The target is a stress-response A/B barrel domain-containing protein from a Myxococcales bacterium, and the sequence used here may be just one domain of it. The binding site spans a strand near the C-terminus, the helix leading into it and a loop near the N-terminus.

Target sequence: MTVARVVLIKLKPELVGRAGRAALAADIRGALEGEPGLSRLAVELPADADAERSWDLSVRLELPSLDAFERLAARERYKALFEVVVPERAVVVKAWSFSPA

The starting binder is an antibody Fv: VH: QVQLVQSGAEVKETGESLNISCKVSGNSFTGYEFSWVRQMPGNGLEWMGRIYTYRGRTNYRPSFQGHVTISADKSTSTAYLQWRSLKASDTAMYYCARRDYERTPSEMIPVGLDIWGQGTMVTVSS VL: EIVMTQSPLTLPVTPGAPASISCRSSQSLLESYRGLLVDWYLQKPGQSPQLLIYLNSNRASGVPDRFSGSGSGTDFTLKISRVEAEDVGVYYCMQWGPTHDFGQGTRLEIK

Backbone model:
Amino acid sequence: MTVARVVLIKLKPELVGRAGRAALAADIRGALEGEPGLSRLAVELPADADAERSWDLSVRLELPSLDAFERLAARERYKALFEVVVPERAVVVKAWSFSPA
Amino acid sequence: QVQLVQSGAEVKETGESLNISCKVSGNSFTGYEFSWVRQMPGNGLEWMGRIYTYRGRTNYRPSFQGHVTISADKSTSTAYLQWRSLKASDTAMYYCARRDYERTPSEMIPVGLDIWGQGTMVTVSS
Amino acid sequence: EIVMTQSPLTLPVTPGAPASISCRSSQSLLESYRGLLVDWYLQKPGQSPQLLIYLNSNRASGVPDRFSGSGSGTDFTLKISRVEAEDVGVYYCMQWGPTHDFGQGTRLEIK
């Protein structure tokens, strides 16, 4: 069963804004584009005021299964992204995996 | 177990330079946030600035901008607080502290300055 | 920068009695964080500061459940349900947005 990993990111207060969002988005794309098993990657900005008040970036990863996500998440590139790169710029990260209804 | 071990007490004169250190033992140094906090004799805590060790990004309290420099050396897992020219008003205790984060597969949230060094006493005579 | 104003500055307490320390920010903390970036620290005599409460209301590891934090907007409170002798020291609130701003401290004393 296909899964979507959804990651919501709130930037640290000193980085909030267009430049901060773009810089982290570029880091995320640079680390994840082309990874084996990842069928889609979307890195998106808040589109309305309600979203903008709560989050700075949305990341959607699409994979063929939960096992495929777990293999991706075990790779050093993925771990480095979320354990080192993202924490430098983010104050909060929330993330969950979903399957089709 | 992570510990922050600071360099020893310093006795200096006005106008001298100084570099004090904060060495991280235990877990990794890179990708963490380290702050320097001043406590003047008989006074409260005052945040001076911080460094994020992945790319060396710094932020300073405006009153310390230009007076001190915060830096880090990944190869020795050490953060530094440096003065080019000390003033008598720099006499204080200086702490380094690391921000901890709660990390799970579904979230990363800040815990606060959970790990503190023992402090470095700096005395500056005129 | 945000000014964090504590009251009282000195708090004499009979052992076993409750204690309450107030902290007021000079402006409402950022709505996107809902005042969550507020910590409380204790500095016992001769020691480095130690974290008590993070994100306004969460106790740090090893902190007894007699300590609790609450608040929103500009007003934040640390409560100790029953003060013990080991609680003597200076308590600081701290907000952290672009800068970290400590309150001036509240000295808790046993009377």
């Amino acid at each position: 069963m296909t899964v979507a990993r959804v990651v919501l990111i709130k930037l640290k207060p000193e980085l909030v804004g267009r430049a901060g969002r773009a810089a982290l988005a570029a880091d995320i794309r640079g680390a994840l584009e082309g990874e084996p098993g990842l069928s889609r990657l979307a890195v998106e900005l808040p589109a309305d005021a309600d979203a903008e008040r709560s989050w700075d970036l949305s990341v959607r990863l699409e994979l063929p299964s939960l096992d495929a996500f777990e293999r991706l998440a075990a790779r050093e590139r993925y771990k480095a992204l979320f354990e080192v790169v993202v924490p430098e710029r983010a104050v909060v990260v929330k993330a969950w995996s979903f399957s089709p209804a | 177990q992570v510990q922050l071990v600071q360099s020893g007490a310093e006795v200096k004169e006005t106008g001298e330079s100084l570099n004090i250190s904060c060495k991280v033992s235990g877990n990794s140094f890179t990708g963490y946030e380290f702050s320097w906090v001043r406590q003047m004799p008989g006074n409260g805590l005052e945040w001076m600035g911080r460094i994020y060790t992945y790319r060396g990004r710094t932020n300073y309290r405006p009153s310390f901008q230009g007076h001190v420099t915060i830096s880090a050396d990944k190869s020795t897992s050490t953060a530094y607080l440096q003065w080019r020219s000390l003033k008598a008003s720099d006499t204080a205790m200086y702490y380094c502290a690391r921000r901890d984060y709660e990390r799970t597969p579904s979230e990363m949230i800040p815990v606060g300055l959970d790990i503190w060094g023992q402090g470095t006493m700096v005395t500056v005579s005129s | 920068e945000i000014v964090m104003t504590q009251s009282p500055l000195t708090l004499p307490v009979t052992p076993g009695a409750p204690a309450s320390i107030s902290c007021r920010s000079s402006q409402s903390l950022l709505e996107s964080y809902r005042g969550l970036l507020v910590d409380w620290y204790l500095q016992k005599p001769g020691q480095s500061p130690q974290l008590l409460i993070y994100l306004n209301s969460n106790r740090a590891s090893g902190v007894p459940d007699r300590f609790s934090g609450s608040g929103s907007g500009t007003d934040f409170t640390l409560k100790i349900s029953r003060v013990e002798a080991e609680d003597v020291g200076v308590y600081y609130c701290m907000q952290w947005g672009p800068t970290h701003d400590f309150g001036q401290g509240t000295r808790l004393e046993i009377k």

All structures and binding outcomes here come from computation, and none is measured. Numbering runs sequentially along each chain. Binder residues carry a VH or VL label, and unlabelled residues belong to the target. Each mutant is compared with the parent, the best design up to that point.

## VH R50K+Y101R

The predicted effect of VH R50K+Y101R on binding is favorable. VH K50, in CDR-H2, keeps the salt bridge to E14 and also packs against it. In CDR-H3, VH Y101 only grazes the target, whereas the arginine reaches P87 and hydrogen-bonds to the E83 backbone. The backbones of VH T53 and VH Y54 gain hydrogen bonds to E88, although VH R57 loses its E14 salt bridge. Either substitution could be responsible, and both go into the new parent.

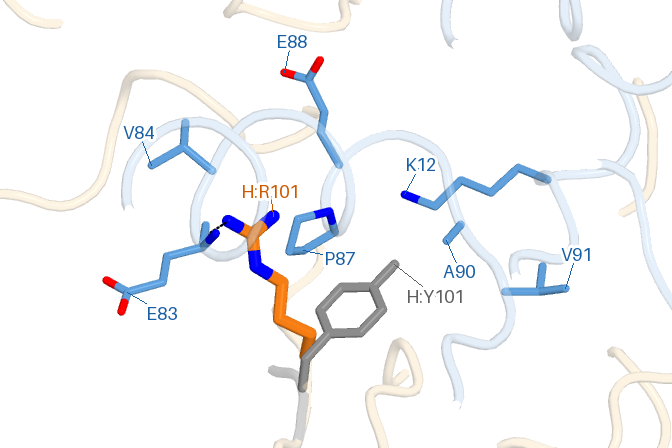
VH Y101R near E83, P87 and E88, with the old side chain in gray, the new one in orange and target residues in blue. Here and below, any dashes link polar atoms that lie close in one sampled model; only those that persist from model to model count as bonds in the text.

## VH R55N

With VH R55N, the binder is predicted to hold the target far more loosely. The CDR-H2 arginine forms a salt bridge with D27, despite lying near the positive R89. Asparagine is too short and neutral to replace it, and merely brushes R89. The bridge is probably worth more than the repulsion costs, so the arginine stays.

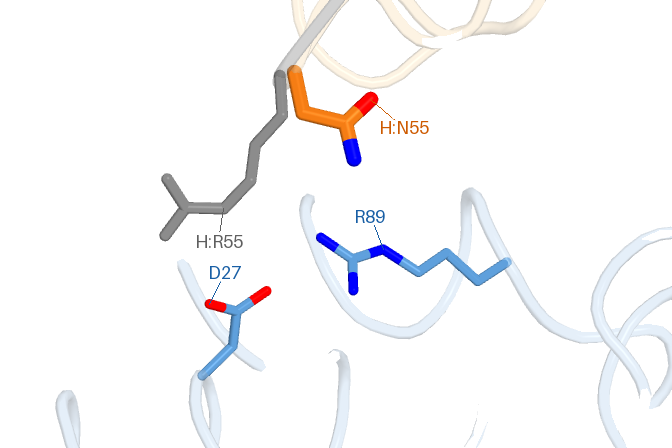
VH R55N with D27 and R89.

## VH Y52K+R103N

The prediction for VH Y52K+R103N is sharply reduced binding. The mutant has no reliable pose, so only the parent offers clues. There, VH R103 in CDR-H3 hardly meets the target, while VH Y52 in CDR-H2 lies against K12, E14, L15 and E88 and hydrogen-bonds to E14. Replacing that ring with a positive charge beside K12 is the likelier problem, though the pair cannot be separated.

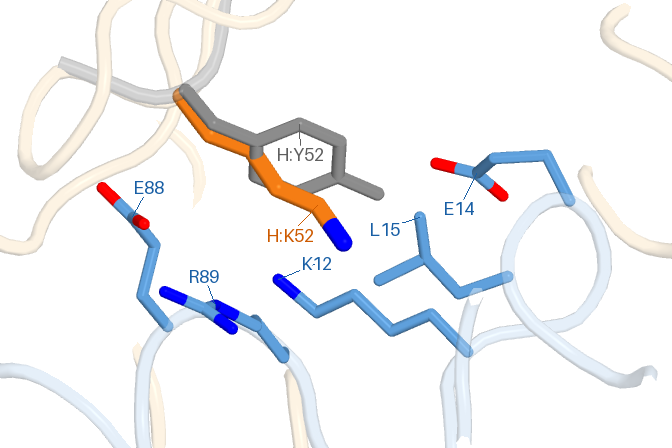
VH Y52K, laid onto the parent's pose, among K12, E14, L15 and E88.

## VH Y32D

Put VH Y32D into CDR-H1 and predicted affinity falls. The tyrosine's backbone hydrogen-bonds to E88, but the aspartate makes no lasting contact. VH T53 and VH Y54 also lose their bonds to E88, and a restored salt bridge from VH R57 to E14 does not compensate. An acid near E88 may unsettle this cluster.

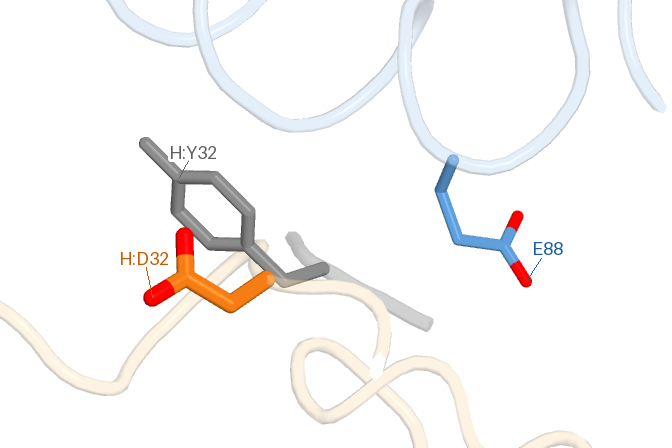
VH Y32D beside E88.

## VH P110L

With VH P110L, the binder is expected to rank above the parent. The CDR-H3 proline rests on V91 but has no backbone NH to donate. Leucine has one, and it forms a backbone hydrogen bond with V91 while packing against both V91 and K12. Better pairing with the target strand plausibly explains the gain. Farther off, VL E31 picks up a salt bridge to R53 and VL Y33 meets W55, while VH R101 gives up its bond to E83. This mutant becomes the parent.

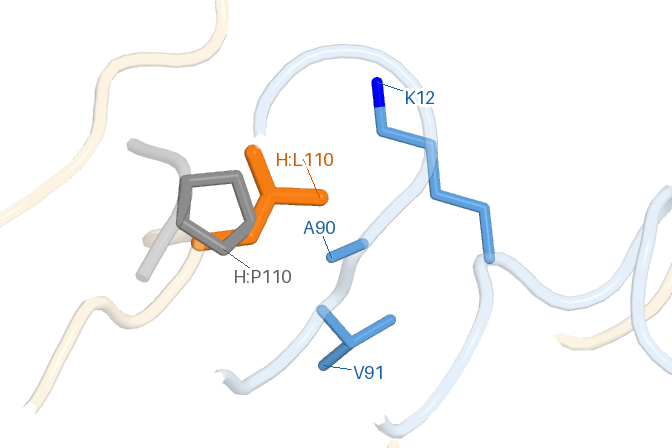
VH P110L with K12, A90 and V91.

## VH E33L+Y52M

The computed effect of VH E33L+Y52M is strongly unfavorable. VH E33, in CDR-H1, forms a salt bridge with K12, which leucine can only lean against. VH M52 keeps the contact with E88 but loses the tyrosine's packing on K12 and E14, along with its hydrogen bond. Both changes strip polar partners from the K12–E14 loop, and either could be costly.

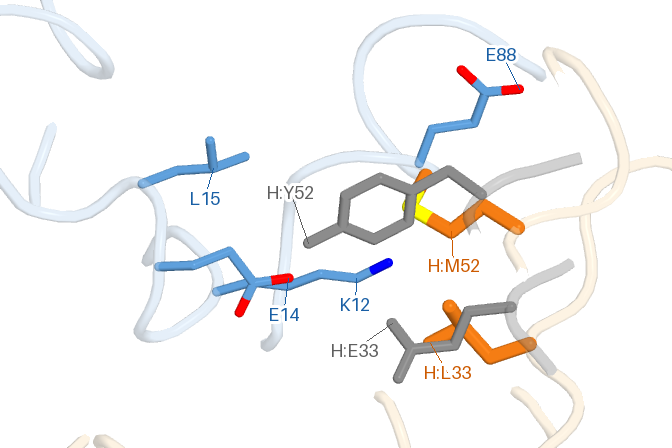
VH E33L+Y52M near K12, E14, L15 and E88.

## VH R57K+M108Q

Once VH R57K+M108Q is in place, modelled binding is looser. VH R57, in CDR-H2, only skims L15, and lysine makes no steady contact. VH M108, in CDR-H3, nestles against P87, A90 and V93. Glutamine retains the P87 contact and the backbone bond to V93 but loses the other packing, suggesting that a polar amide suits this nonpolar patch poorly.

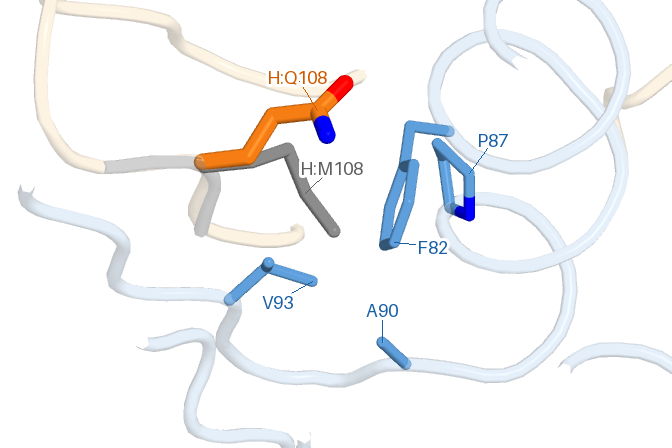
VH M108Q with F82, P87, A90 and V93.

## VH K50R+M108L

VH K50R+M108L is predicted to reduce binding greatly. The restored VH R50 still pairs with E14. VH L108 keeps P87 and V93 but misses A90, perhaps because a branched chain cannot reach as methionine does. The salt bridge from VL E31 to R53 also goes, as does VL W96's contact with P13. These modest changes do not fully explain so large a drop.

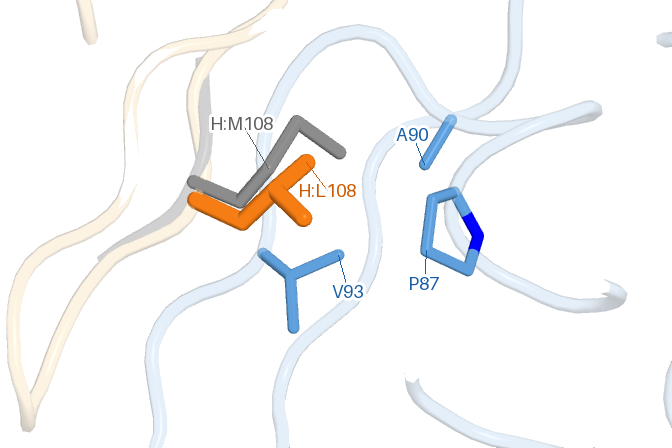
VH M108L with P87, A90 and V93.

## VH N59A + VL P98R

Introduce VH N59A + VL P98R and expected affinity drops. Alanine removes the CDR-H2 asparagine's packing against E14. In CDR-L3, the proline just touches P13, and the arginine only grazes P13 and E14, forming no salt bridge. VL E31 also lets go of R53. The new charge seems to bring nothing that offsets these losses.

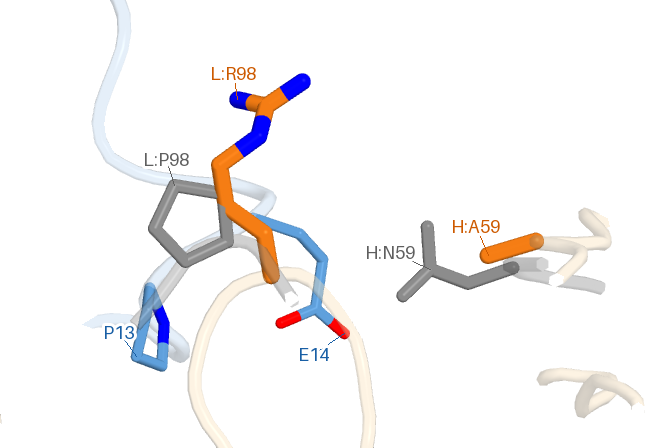
VH N59A + VL P98R near P13 and E14.

## VH Y54R + VL Y33L

VH Y54R + VL Y33L likely ranks below the parent as a binder. In CDR-H2, VH R54 trades a backbone hydrogen bond to E88 for a salt bridge, but sits near the like-charged R89. In CDR-L1, VL Y33 lies on W55 and K94, whereas leucine shifts to K10 and S54 and bonds to the R53 backbone. VL E31 loses its salt bridge, and VL R34 ends up near K10. Like-charge crowding and the rearranged loop may both contribute.

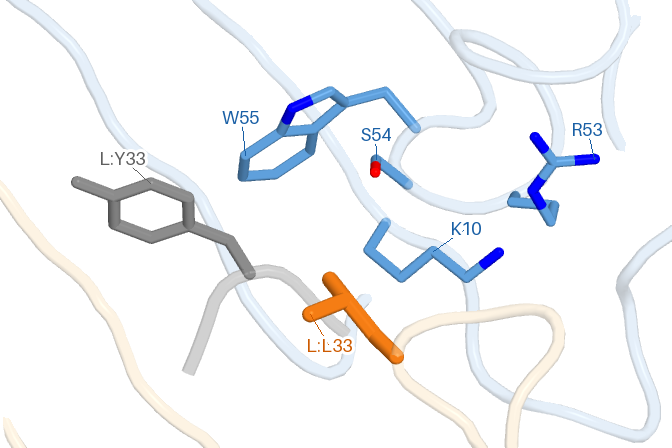
VL Y33L with K10, R53, S54 and W55, with the parent laid onto the mutant's pose.

## VH E33R+R57T

For VH E33R+R57T, the predicted effect is heavily unfavorable. No dependable pose emerges. In the parent, VH R57 scarcely touches L15, while VH E33 pairs with K12. Reversing that charge would turn attraction into repulsion, making it the more plausible cause.

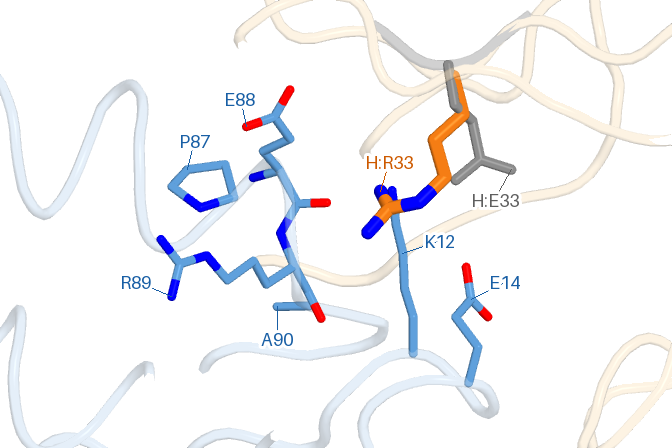
VH E33R, laid onto the parent's pose, near K12, E14 and E88.

## VH Y54H+S106L

Carrying VH Y54H+S106L, the binder is modelled to bind less tightly. Histidine preserves the tyrosine's contacts with V84 and E88. In CDR-H3, VH L106 keeps the serine's backbone bond to A95 but no longer packs on W96. Leucine may be too bulky here, though the smaller ring at VH 54 could matter too.

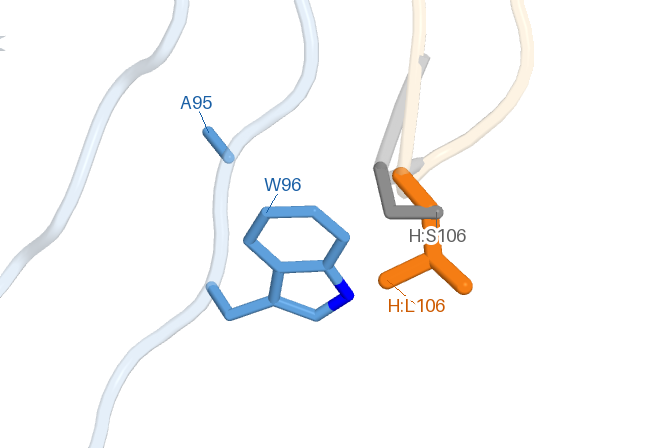
VH S106L with A95 and W96.

## VH S106D

The prediction for VH S106D is weaker binding. Aspartate keeps the serine's contacts with A95 and W96, and adds a salt bridge to K94 and a hydrogen bond to W96. Elsewhere, VH R57 moves near R89. The contacts do not readily explain the loss. One possibility is that shedding water from a charge next to VH E107 costs more than the new bonds return.

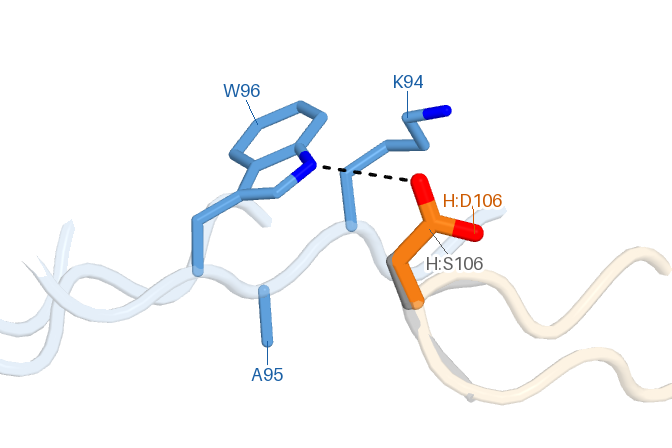
VH S106D with K94, A95 and W96.

## VH E107Q+M108Y

With VH E107Q+M108Y in CDR-H3, predicted affinity falls steeply. VH Q107 still lies against K94 but cannot form the glutamate's salt bridge. VH Y108 keeps P87 and V93 and adds a hydrogen bond to the P87 backbone, yet loses A90. VH R101 also leaves P87. The missing charge and the bulky ring are both reasonable suspects.

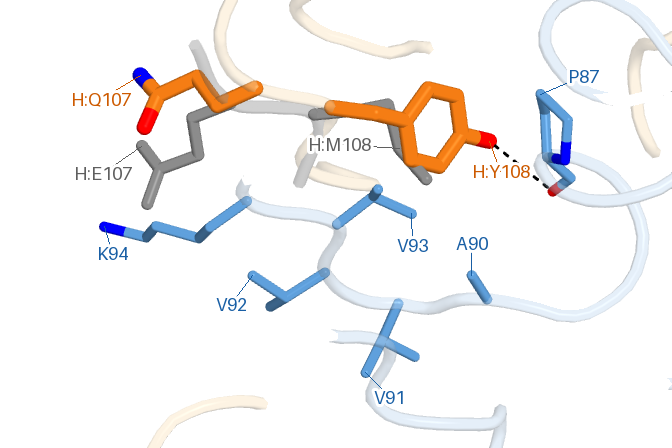
VH E107Q+M108Y along P87, A90, V93 and K94.

## VL L55F

VL L55F is expected to rank alongside the parent. The CDR-L2 leucine barely reaches V91, and the larger phenylalanine packs against it, while VL R34 loses contact with V92. The two changes may cancel, and the parent keeps its leucine.

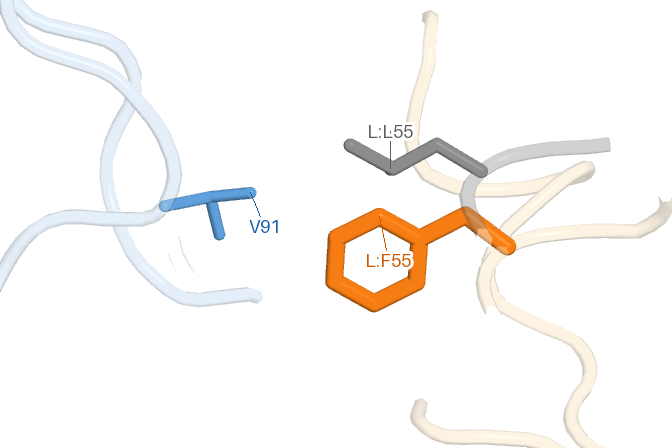
VL L55F beside V91.

## VH S28R+S106T

The computed effect of VH S28R+S106T is favorable. Neither serine nor arginine at VH 28, in CDR-H1, makes steady contact with the target. VH T106 keeps the same contacts with A95 and W96 as serine, so the contacts leave the gain unexplained. Threonine's preference for strand conformations might steady the pairing, but an indirect effect of the arginine is also possible. Both substitutions are kept.

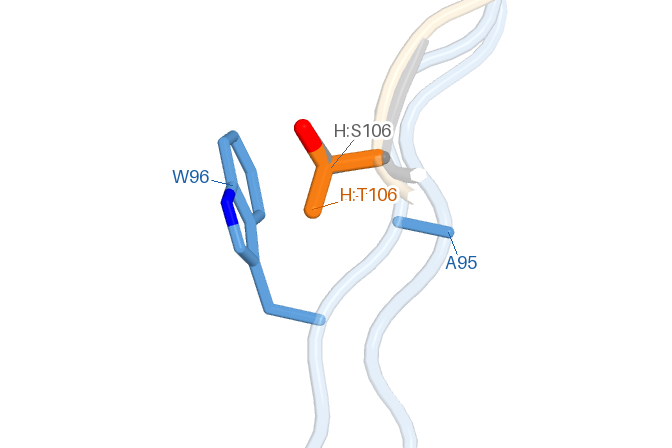
VH S106T with A95 and W96.

## What this target wants

The best design carries VH S28R+R50K+Y101R+S106T+P110L, with VL unchanged. It is predicted to bind far better than the starting Fv, and its modelled interface is a confident one.

Final sequence: VH: QVQLVQSGAEVKETGESLNISCKVSGNRFTGYEFSWVRQMPGNGLEWMGKIYTYRGRTNYRPSFQGHVTISADKSTSTAYLQWRSLKASDTAMYYCARRDRERTPTEMILVGLDIWGQGTMVTVSS VL: EIVMTQSPLTLPVTPGAPASISCRSSQSLLESYRGLLVDWYLQKPGQSPQLLIYLNSNRASGVPDRFSGSGSGTDFTLKISRVEAEDVGVYYCMQWGPTHDFGQGTRLEIK

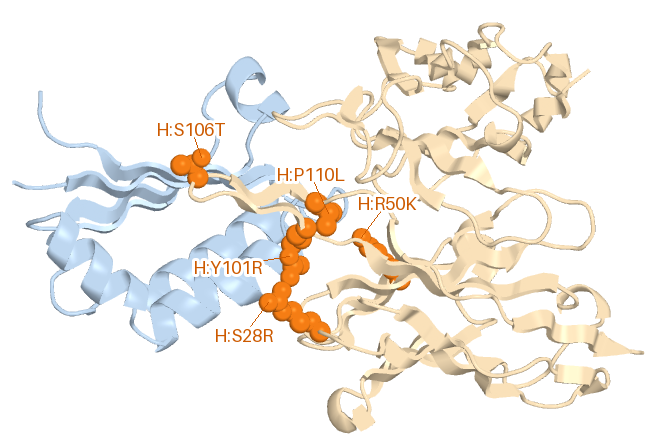
The final complex, with the target in pale blue, the binder in pale orange and side chains that differ from the start as orange spheres.

The predictions favor a CDR-H3 that pairs with the target strand, bonding backbone to backbone from VH 106, 108 and 110 to A95, V93 and V91. They prefer a small, neutral, polar residue at VH 106, methionine at VH 108 against P87, A90 and V93, and leucine over proline at VH 110.

They also favor matched charges around that core: acids at VH 33 and VH 107 for K12 and K94, lysine at VH 50 for E14, and arginine at VH 55 for D27. VH Y52 spans K12, E14 and E88, with nearby backbones also bonding to E88, and VH R101 rests on P87. On the light chain, VL E31 and VL Y33 hold R53, W55 and K94. Many of these preferences come from paired substitutions, so the evidence is clearest for VH R55 and VH L110, both tested alone.

The predictions argue against breaking those salt bridges, replacing VH Y52 or VH M108, and placing aspartate at VH 32 or VH 106. They also caution against judging a design by its new contacts, since VH S106D adds bonds and is still expected to bind more weakly.